# A nanobody on the strands of a YaeQ family protein

The surface that this nanobody covered consisted mostly of β-strands, with part of a helix and some loop residues alongside. It belonged to a YaeQ family protein from Gammaproteobacteria and offered exposed backbone, a hydrophobic patch and several arginines.

Target sequence: MGERSGLLRADLRIDDLDRGHHGVYAVRLARHPSETAERLMIRLLAFIGHADTALNFGRDLCVAGEPALLQTAADGSPALWVEVGLPGARRLLQAAGRAPRVSVWAFGGRAAEAWWQRLPARVQALPGLEVRLLAAAETAALAARMARTMRFDCRLQHGRCQLTDAAGTLTLQLQPRPAGGTRPAPSA

Starting nanobody: QVQLQESGGGLVQAGGSLRLSCAASGRTSSINTMGWFRQAPGKEREFVAAINLIDDDTYDADSVKGRFAISRDNAKNTVYLQMNSLKPEDTAVYYCAASKGLIIALQPEGYDYWGQGTQVTVSS

In silico complex, binder last:
Amino acid sequence: MGERSGLLRADLRIDDLDRGHHGVYAVRLARHPSETAERLMIRLLAFIGHADTALNFGRDLCVAGEPALLQTAADGSPALWVEVGLPGARRLLQAAGRAPRVSVWAFGGRAAEAWWQRLPARVQALPGLEVRLLAAAETAALAARMARTMRFDCRLQHGRCQLTDAAGTLTLQLQPRPAGGTRPAPSA
Amino acid sequence: QVQLQESGGGLVQAGGSLRLSCAASGRTSSINTMGWFRQAPGKEREFVAAINLIDDDTYDADSVKGRFAISRDNAKNTVYLQMNSLKPEDTAVYYCAASKGLIIALQPEGYDYWGQGTQVTVSS
Repeated sequence: MGERSGLLRADLRIDDLDRGHHGVYAVRLARHPSETAERLMIRLLAFIGHADTALNFGRDLCVAGEPALLQTAADGSPALWVEVGLPGARRLLQAAGRAPRVSVWAFGGRAAEAWWQRLPARVQALPGLEVRLLAAAETAALAARMARTMRFDCRLQHGRCQLTDAAGTLTLQLQPRPAGGTRPAPSA
Repeated sequence: QVQLQESGGGLVQAGGSLRLSCAASGRTSSINTMGWFRQAPGKEREFVAAINLIDDDTYDADSVKGRFAISRDNAKNTVYLQMNSLKPEDTAVYYCAASKGLIIALQPEGYDYWGQGTQVTVSS
């Protein structure tokens, strides 16, 4: 609670051909006073990329142990734990102990690449870990689309997300990095 | 489980108003979103309005924005749809729906529980 908290709304039509998911959502995002437009819009992008009726945003960005987004299974247990930013090795190990899938949406250009390279090899190889190193030009373009009310048609195919609004189409590359210990999804 | 019971439907002249109610009973602590859908003859069930029960955030479909308002009674697990400036194209069976999810989904597949429906007929 505070006068500086912003409320943003995003109406999303999502056609995810990679996952076979099609849904329409009215998303409400509370902007933390210290949160950049870039971080907020990447939280929205992570929702688009993992969209599911059981996927929810975390309640507070400042609470230790809270994911950026969490998908729960039917029994209430964590199914997908989503991080946005550059979480340290300890936080990634904690997340992997709590959910079978952990998805990191890393940004910051060279800082994000350095972060990934500094992680211990055992963390890089965690089963169920997906890491996306988002391109700085793409996250800057995404941040520029932030508004109090947003409408996006979202088409995902071949690891790319096309976001279309009244100003046009933005394409973001969302393929995760190859992980040494993760089985390829297509072979399943 | 959760049971939903609608009331308040009926016949009304164009330009008139109706107020629909939906009472939830059973394990209501598990639901986080309630809303209304409608289905006209020969059409798909379409989203009308929903409310997040945690923070009272609401969302209205474009076709009803400014004319319909969703609200709730915190003490009674009851959600209301105030329908004003009714038009013949608002004629439909109106269904109450509830979801365990916190994010408002506009597709029926995002809702776990459904009422039986109440008929609203708007005569010209």

Residues are numbered sequentially along each chain, without an antibody numbering scheme. Every structure, and every gain, loss or tie described here, was computed rather than measured.

In the starting model, the binder's CDR3 ran along a target strand, with I104 and L106 hydrogen-bonded backbone to backbone with the target's A26 and V24. In CDR2, D55 and D57 formed salt bridges with the target's R28 and R9, respectively. Each step made one or two replacements in the template, meaning the best design up to that point, and was judged against it.

## The CDR2 and CDR3 loops

The first step was I54K, at a CDR2 position where isoleucine had no persistent contact with the target. Swapped into the template, the replacement was predicted to boost binding. Lysine made no lasting contact either, so the interface offered no explanation. I54K was carried forward.

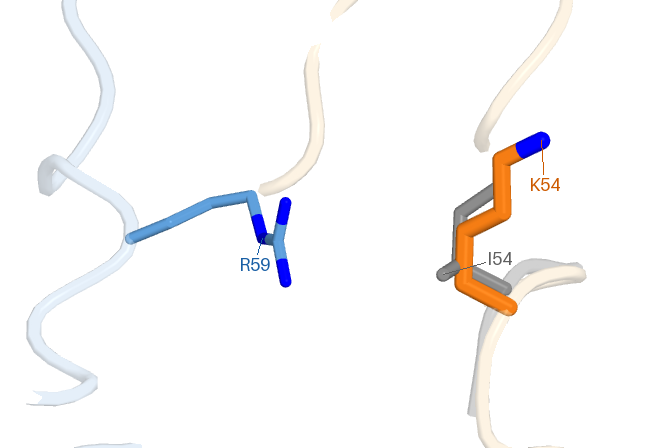
I54K near the target's R59, with the old side chain in gray, the new one in orange and target residues in blue. The close-ups each come from a single predicted structure, whose polar contacts are dashed; the discussion ignores those that don't recur across predictions.

The next step combined G101H and A105R in CDR3. The glycine had grazed the target's T53 and N56, and the alanine had rested on its Y25. The pair gave a likely far poorer binder than the template. H101 hydrogen-bonded to the target's T53 and packed against T53 and A54, while R105 stayed on Y25, but the binder's L102 lost its backbone hydrogen bond to the target's N56. Added bulk may have displaced the loop, although neither replacement could be blamed individually. Both were dropped.

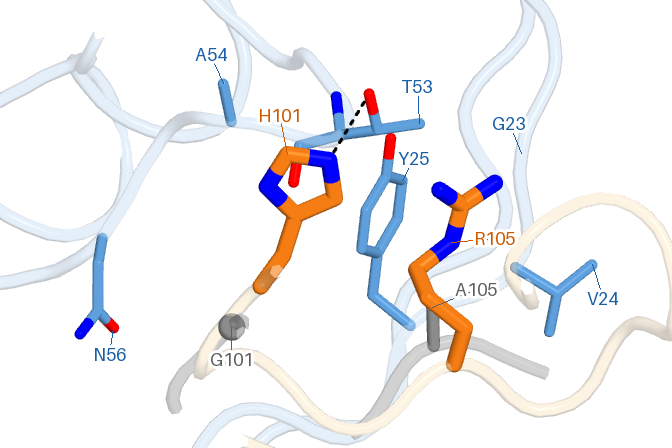
G101H and A105R beside the target's Y25, T53, A54 and N56.

D55Y and L102H then altered both loops. The aspartate had been paired with the target's R28, and the leucine had packed on its N56 while bonding to it through the backbone. When binding was modelled, the result was a gain over the template. Y55 lay against the target's L7 and R28, and H102 kept the backbone bond. The binder's Y59 lost a hydrogen bond to the target's D11, and its L106 left the target's Y25. An aromatic ring can cover both a leucine and the flat face of an arginine, which may have outweighed the lost salt bridge, though this step did not separate the two replacements. Both joined the template.

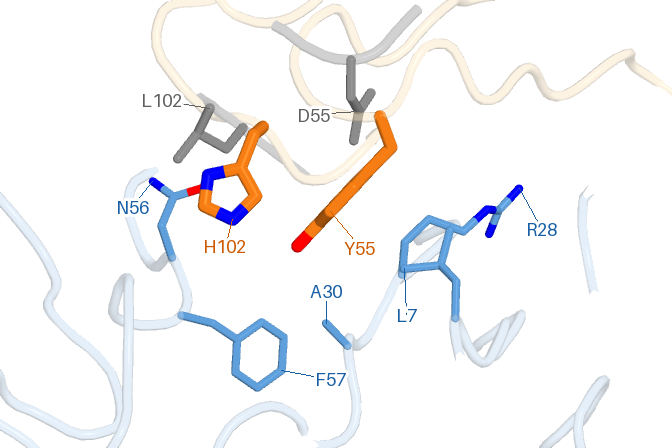
D55Y and L102H with the target's L7, R28, A30, N56 and F57.

## Contacts along the target's strands

A105N replaced the binder's alanine that rested on the target's Y25. No effect on affinity was expected from the calculation. Asparagine kept that contact and reached the target's T53, while the binder's I103 lost contact with V27 and its Q107 lost a hydrogen bond to Y25. The gains and losses may have cancelled, and alanine was retained.

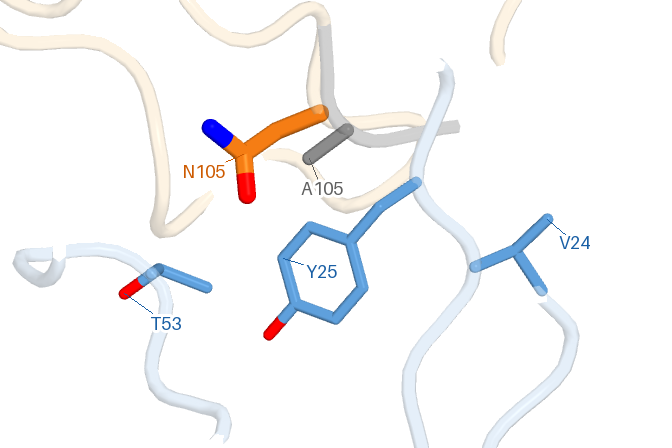
A105N next to the target's V24, Y25 and T53.

Y55V removed the binder's ring from the target's L7 and R28. Placed in the template, it impaired predicted binding. Valine made no sustained contact, probably being too short to reach these residues. The binder's Y59 and L106 recovered their earlier contacts with the target's D11 and Y25, but that did not compensate. This single replacement showed that the tyrosine contributed in the model, and it stayed.

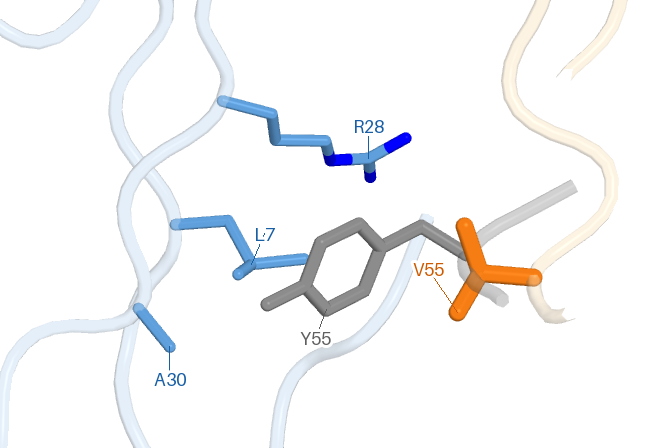
Y55V facing the target's L7, R28 and A30.

I104Y and L106I changed the binder residues that paired with, and packed on, the target's A26 and V24. This variant was likely a much poorer binder than the template. The model could no longer place it reliably, so no new contacts could be read. A larger ring or a branch close to the backbone might have disturbed the strand pairing, but the cause remained unresolved. Neither was kept.

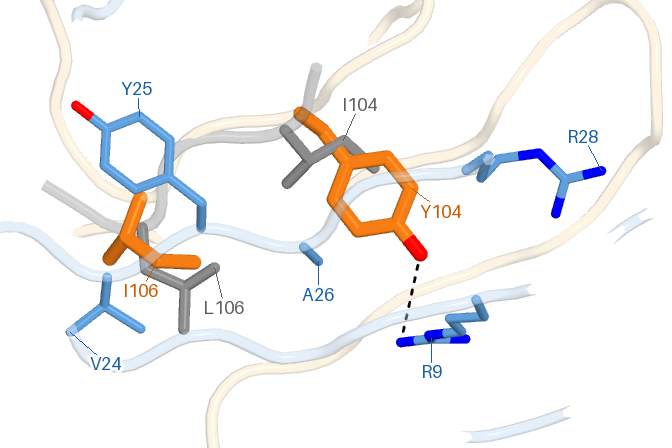
I104Y and L106I along the target's V24, Y25 and A26.

T58A in CDR2 came with G110L in CDR3. The threonine had only brushed the target's R28, and the glycine its T53. The computed result for binding was a large loss relative to the template. A58 made a backbone hydrogen bond to the target's R9, and L110 packed on Y25 and T53. Elsewhere, the binder's L106 and Q107 gained packing on the target's Y25 and H22, respectively, while Q107 lost its hydrogen bond to Y25. These contacts scarcely explained so large a drop, though glycine may have allowed a loop shape that leucine resisted. The pair was discarded.

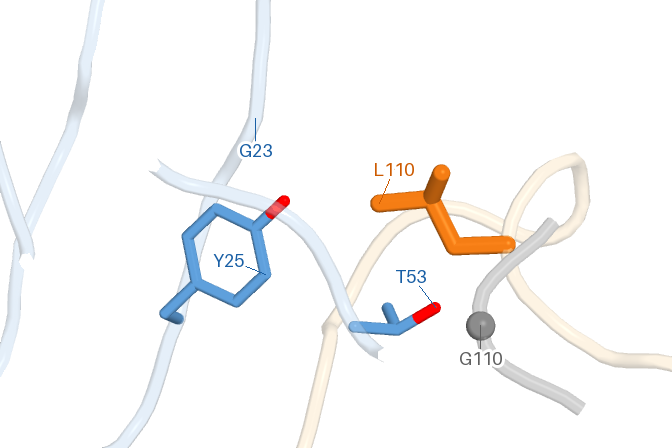
G110L near the target's G23, Y25 and T53.

## The hydrophobic patch and the nearby arginine

I103P and Q107S were introduced together. The binder's isoleucine had nestled among the target's Y25, V27, F47 and F57, while its glutamine had packed on G23 and hydrogen-bonded to Y25 and the V24 backbone. The predicted effect on affinity was strongly detrimental. No dependable bound arrangement emerged. Proline lacks an amide hydrogen and fits poorly in a strand, and serine has less reach than glutamine, so either could have been responsible. The template was unchanged.

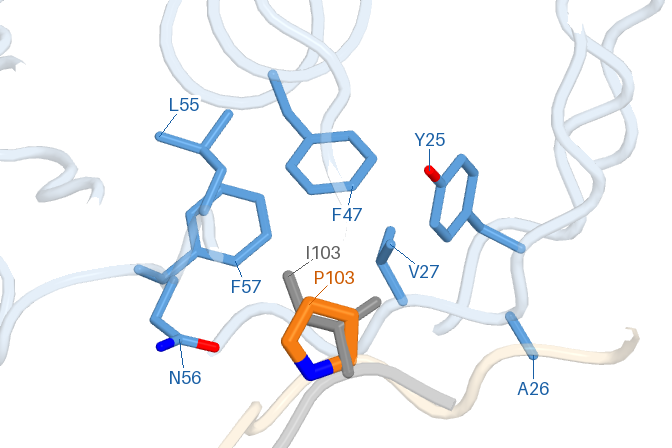
I103P at the target's Y25, V27, F47 and F57.

The following step paired G101E, at the binder's glycine that skimmed the target's N56, with I103L, at the isoleucine in the hydrophobic patch. Together they were predicted to impair binding severely. E101 packed on the target's A54 and hydrogen-bonded to N56, while the binder's H102 lost its own bond to N56. L103 kept Y25 and F47 but missed V27 and F57. In CDR2, Y59 gained the target's R9 and Y55 lost its L7. Crowding at position 101, a poorer fit at 103, or both may have been at work, and neither replacement was adopted.

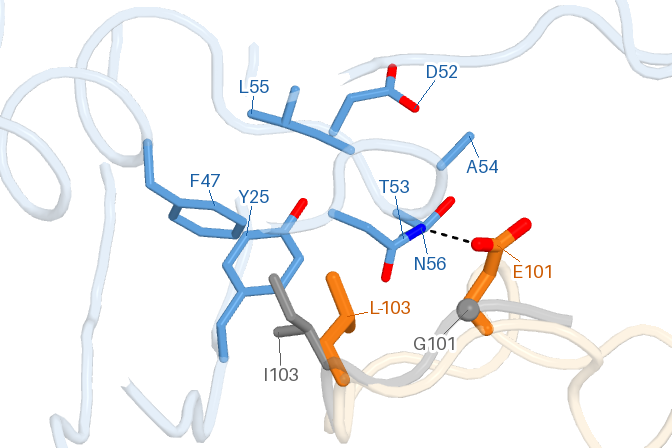
G101E and I103L among the target's Y25, F47, A54 and N56.

Y55L and L106I replaced the binder's tyrosine on the target's L7 and R28 and its leucine on the target's V24. The likely outcome was a far weaker binder than the template. The new leucine reached only R28, whereas I106 preserved both the packing and the backbone pairing with V24. The lost L7 contact echoed the valine variant, but L106I was never tested alone and could have shared the cost. Both were set aside.

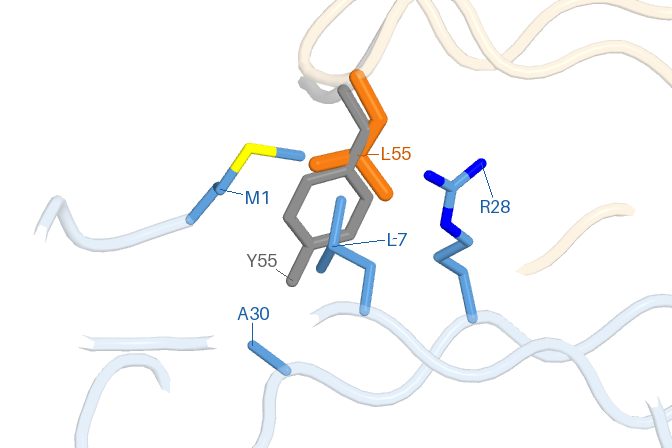
Y55L beside the target's L7, R28 and A30.

Y55R was then combined with I103P, changing both the binder's ring on the target's L7 and R28 and its isoleucine in the patch. Modelled binding showed a steep loss relative to the template. The binder's position became too uncertain to assign contacts. Arginine might have been repelled by the target's R28, but the proline had already appeared in another variant that could not be placed. Neither went forward.

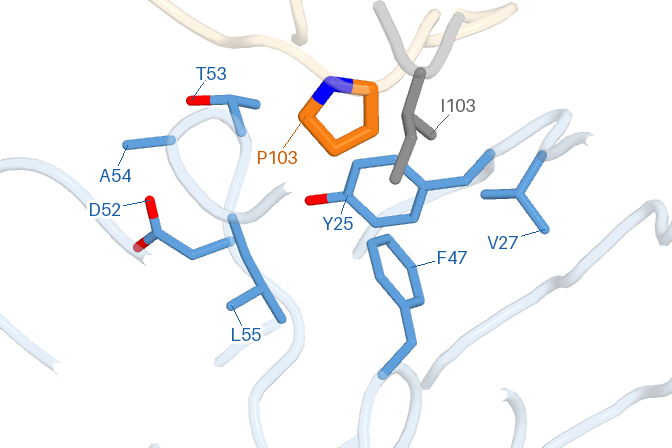
I103P with the target's Y25, V27, F47 and L55.

## The flanking positions of both loops

D57Q and Y59D altered CDR2, where the aspartate had formed a salt bridge with the target's R28 and the tyrosine had lain on its D11 and A26. The expected effect on affinity was highly detrimental. The model settled on no trustworthy complex. Plausibly, the pair removed a favorable charge while putting an unfavorable one beside the target's D11, although the two effects were not separated. The template stood.

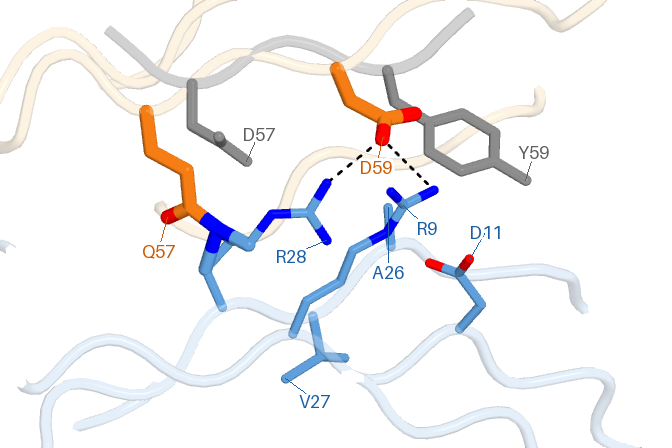
D57Q and Y59D opposite the target's R9, D11, A26 and R28.

N52D came with K54I, which restored the binder's original isoleucine. Neither outgoing residue had touched the target consistently. Introduced into the template, the pair improved predicted binding. D52 lightly contacted the target's R28, I54 still had no stable partner, and the binder's Y55 extended its packing to the target's A30. Because lysine had earlier been favored over isoleucine, the aspartate was the likelier source of the gain, perhaps through attraction to R28, but it was not tested alone. Both were carried forward.

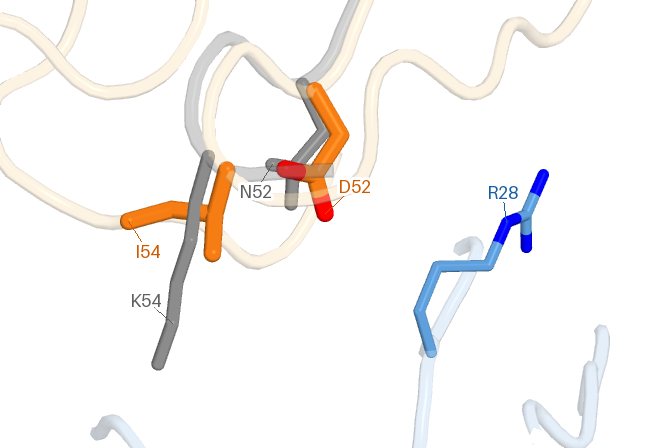
N52D and K54I near the target's R28.

I103H and G110V changed the binder's isoleucine in the hydrophobic patch and its glycine at the edge of the target's T53. The variant was likely a far worse binder than the template. H103 kept the target's Y25, V27 and F47 and hydrogen-bonded to the backbone of its L55, but lost F57. V110 packed on T53, while the binder's E109 lost a backbone hydrogen bond to that residue. A polar ring may have suited the patch poorly, or valine may have strained the loop. Neither was retained.

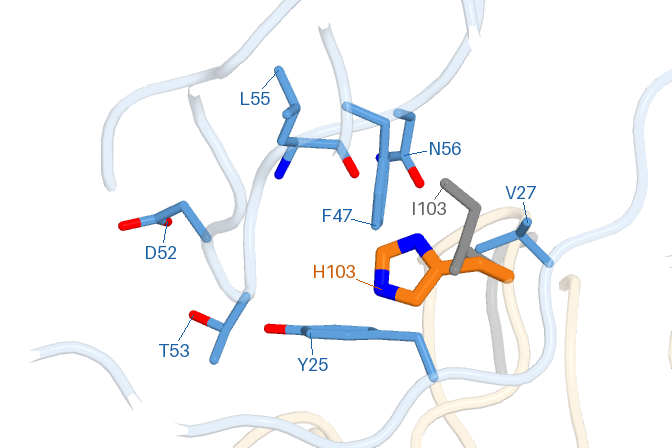
I103H among the target's Y25, V27, F47 and L55.

G101D, made alone, replaced the binder's glycine that lightly touched the target's N56. The computed result was a large loss of binding relative to the template. No reliable placement was found. Together with the histidine and glutamate variants, this suggested that the loop needed glycine's small size or backbone freedom here. Glycine remained.

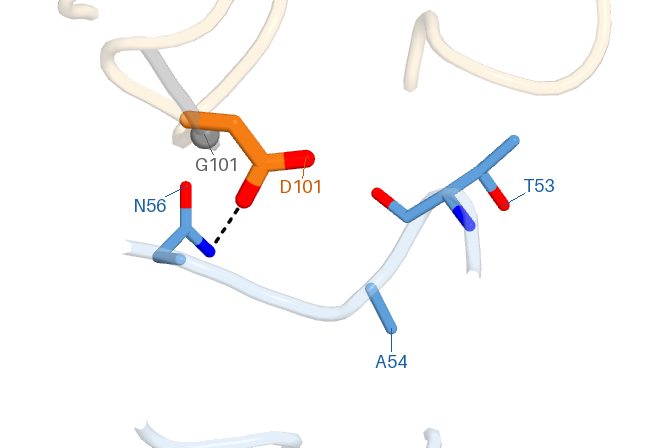
G101D beside the target's T53, A54 and N56.

## The interface as a whole

The best design carried N52D, D55Y and L102H. It was predicted to bind far better than the starting nanobody, and its interface was modelled with confidence.

Final nanobody: QVQLQESGGGLVQAGGSLRLSCAASGRTSSINTMGWFRQAPGKEREFVAAIDLIYDDTYDADSVKGRFAISRDNAKNTVYLQMNSLKPEDTAVYYCAASKGHIIALQPEGYDYWGQGTQVTVSS

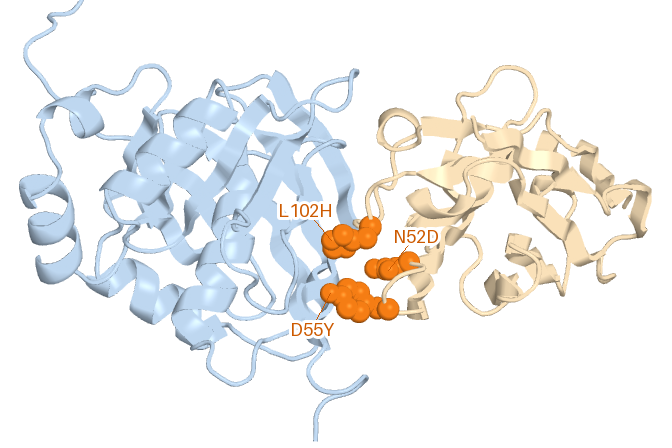
The final complex, with the target in pale blue, the binder in pale orange and side chains that differ from the start as orange spheres.

The predictions favored a CDR3 that paired with the target's strand through I104 and L106 and set a branched hydrophobic side chain, I103, against the target's Y25, V27, F47 and F57. The binder's H102 and Q107 added hydrogen bonds on either side, and position 105 accepted alanine or asparagine. In CDR2, the preference was for an aromatic Y55 across the target's L7, R28 and A30, an acidic D57 among its R4, R9 and R28, and Y59 over its D11 and A26. Aspartate at binder position 52 probably complemented the same basic surface.

The clearest replacements to avoid were valine at binder position 55 and aspartate at 101, each unfavorable on its own. Other side chains at 101, and replacements at 57, 59, 103, 104, 106 and 110, fared badly in pairs, so their individual costs were less certain. Extra contacts alone did not ensure better predicted binding, and both CDR3 glycines were best left in place.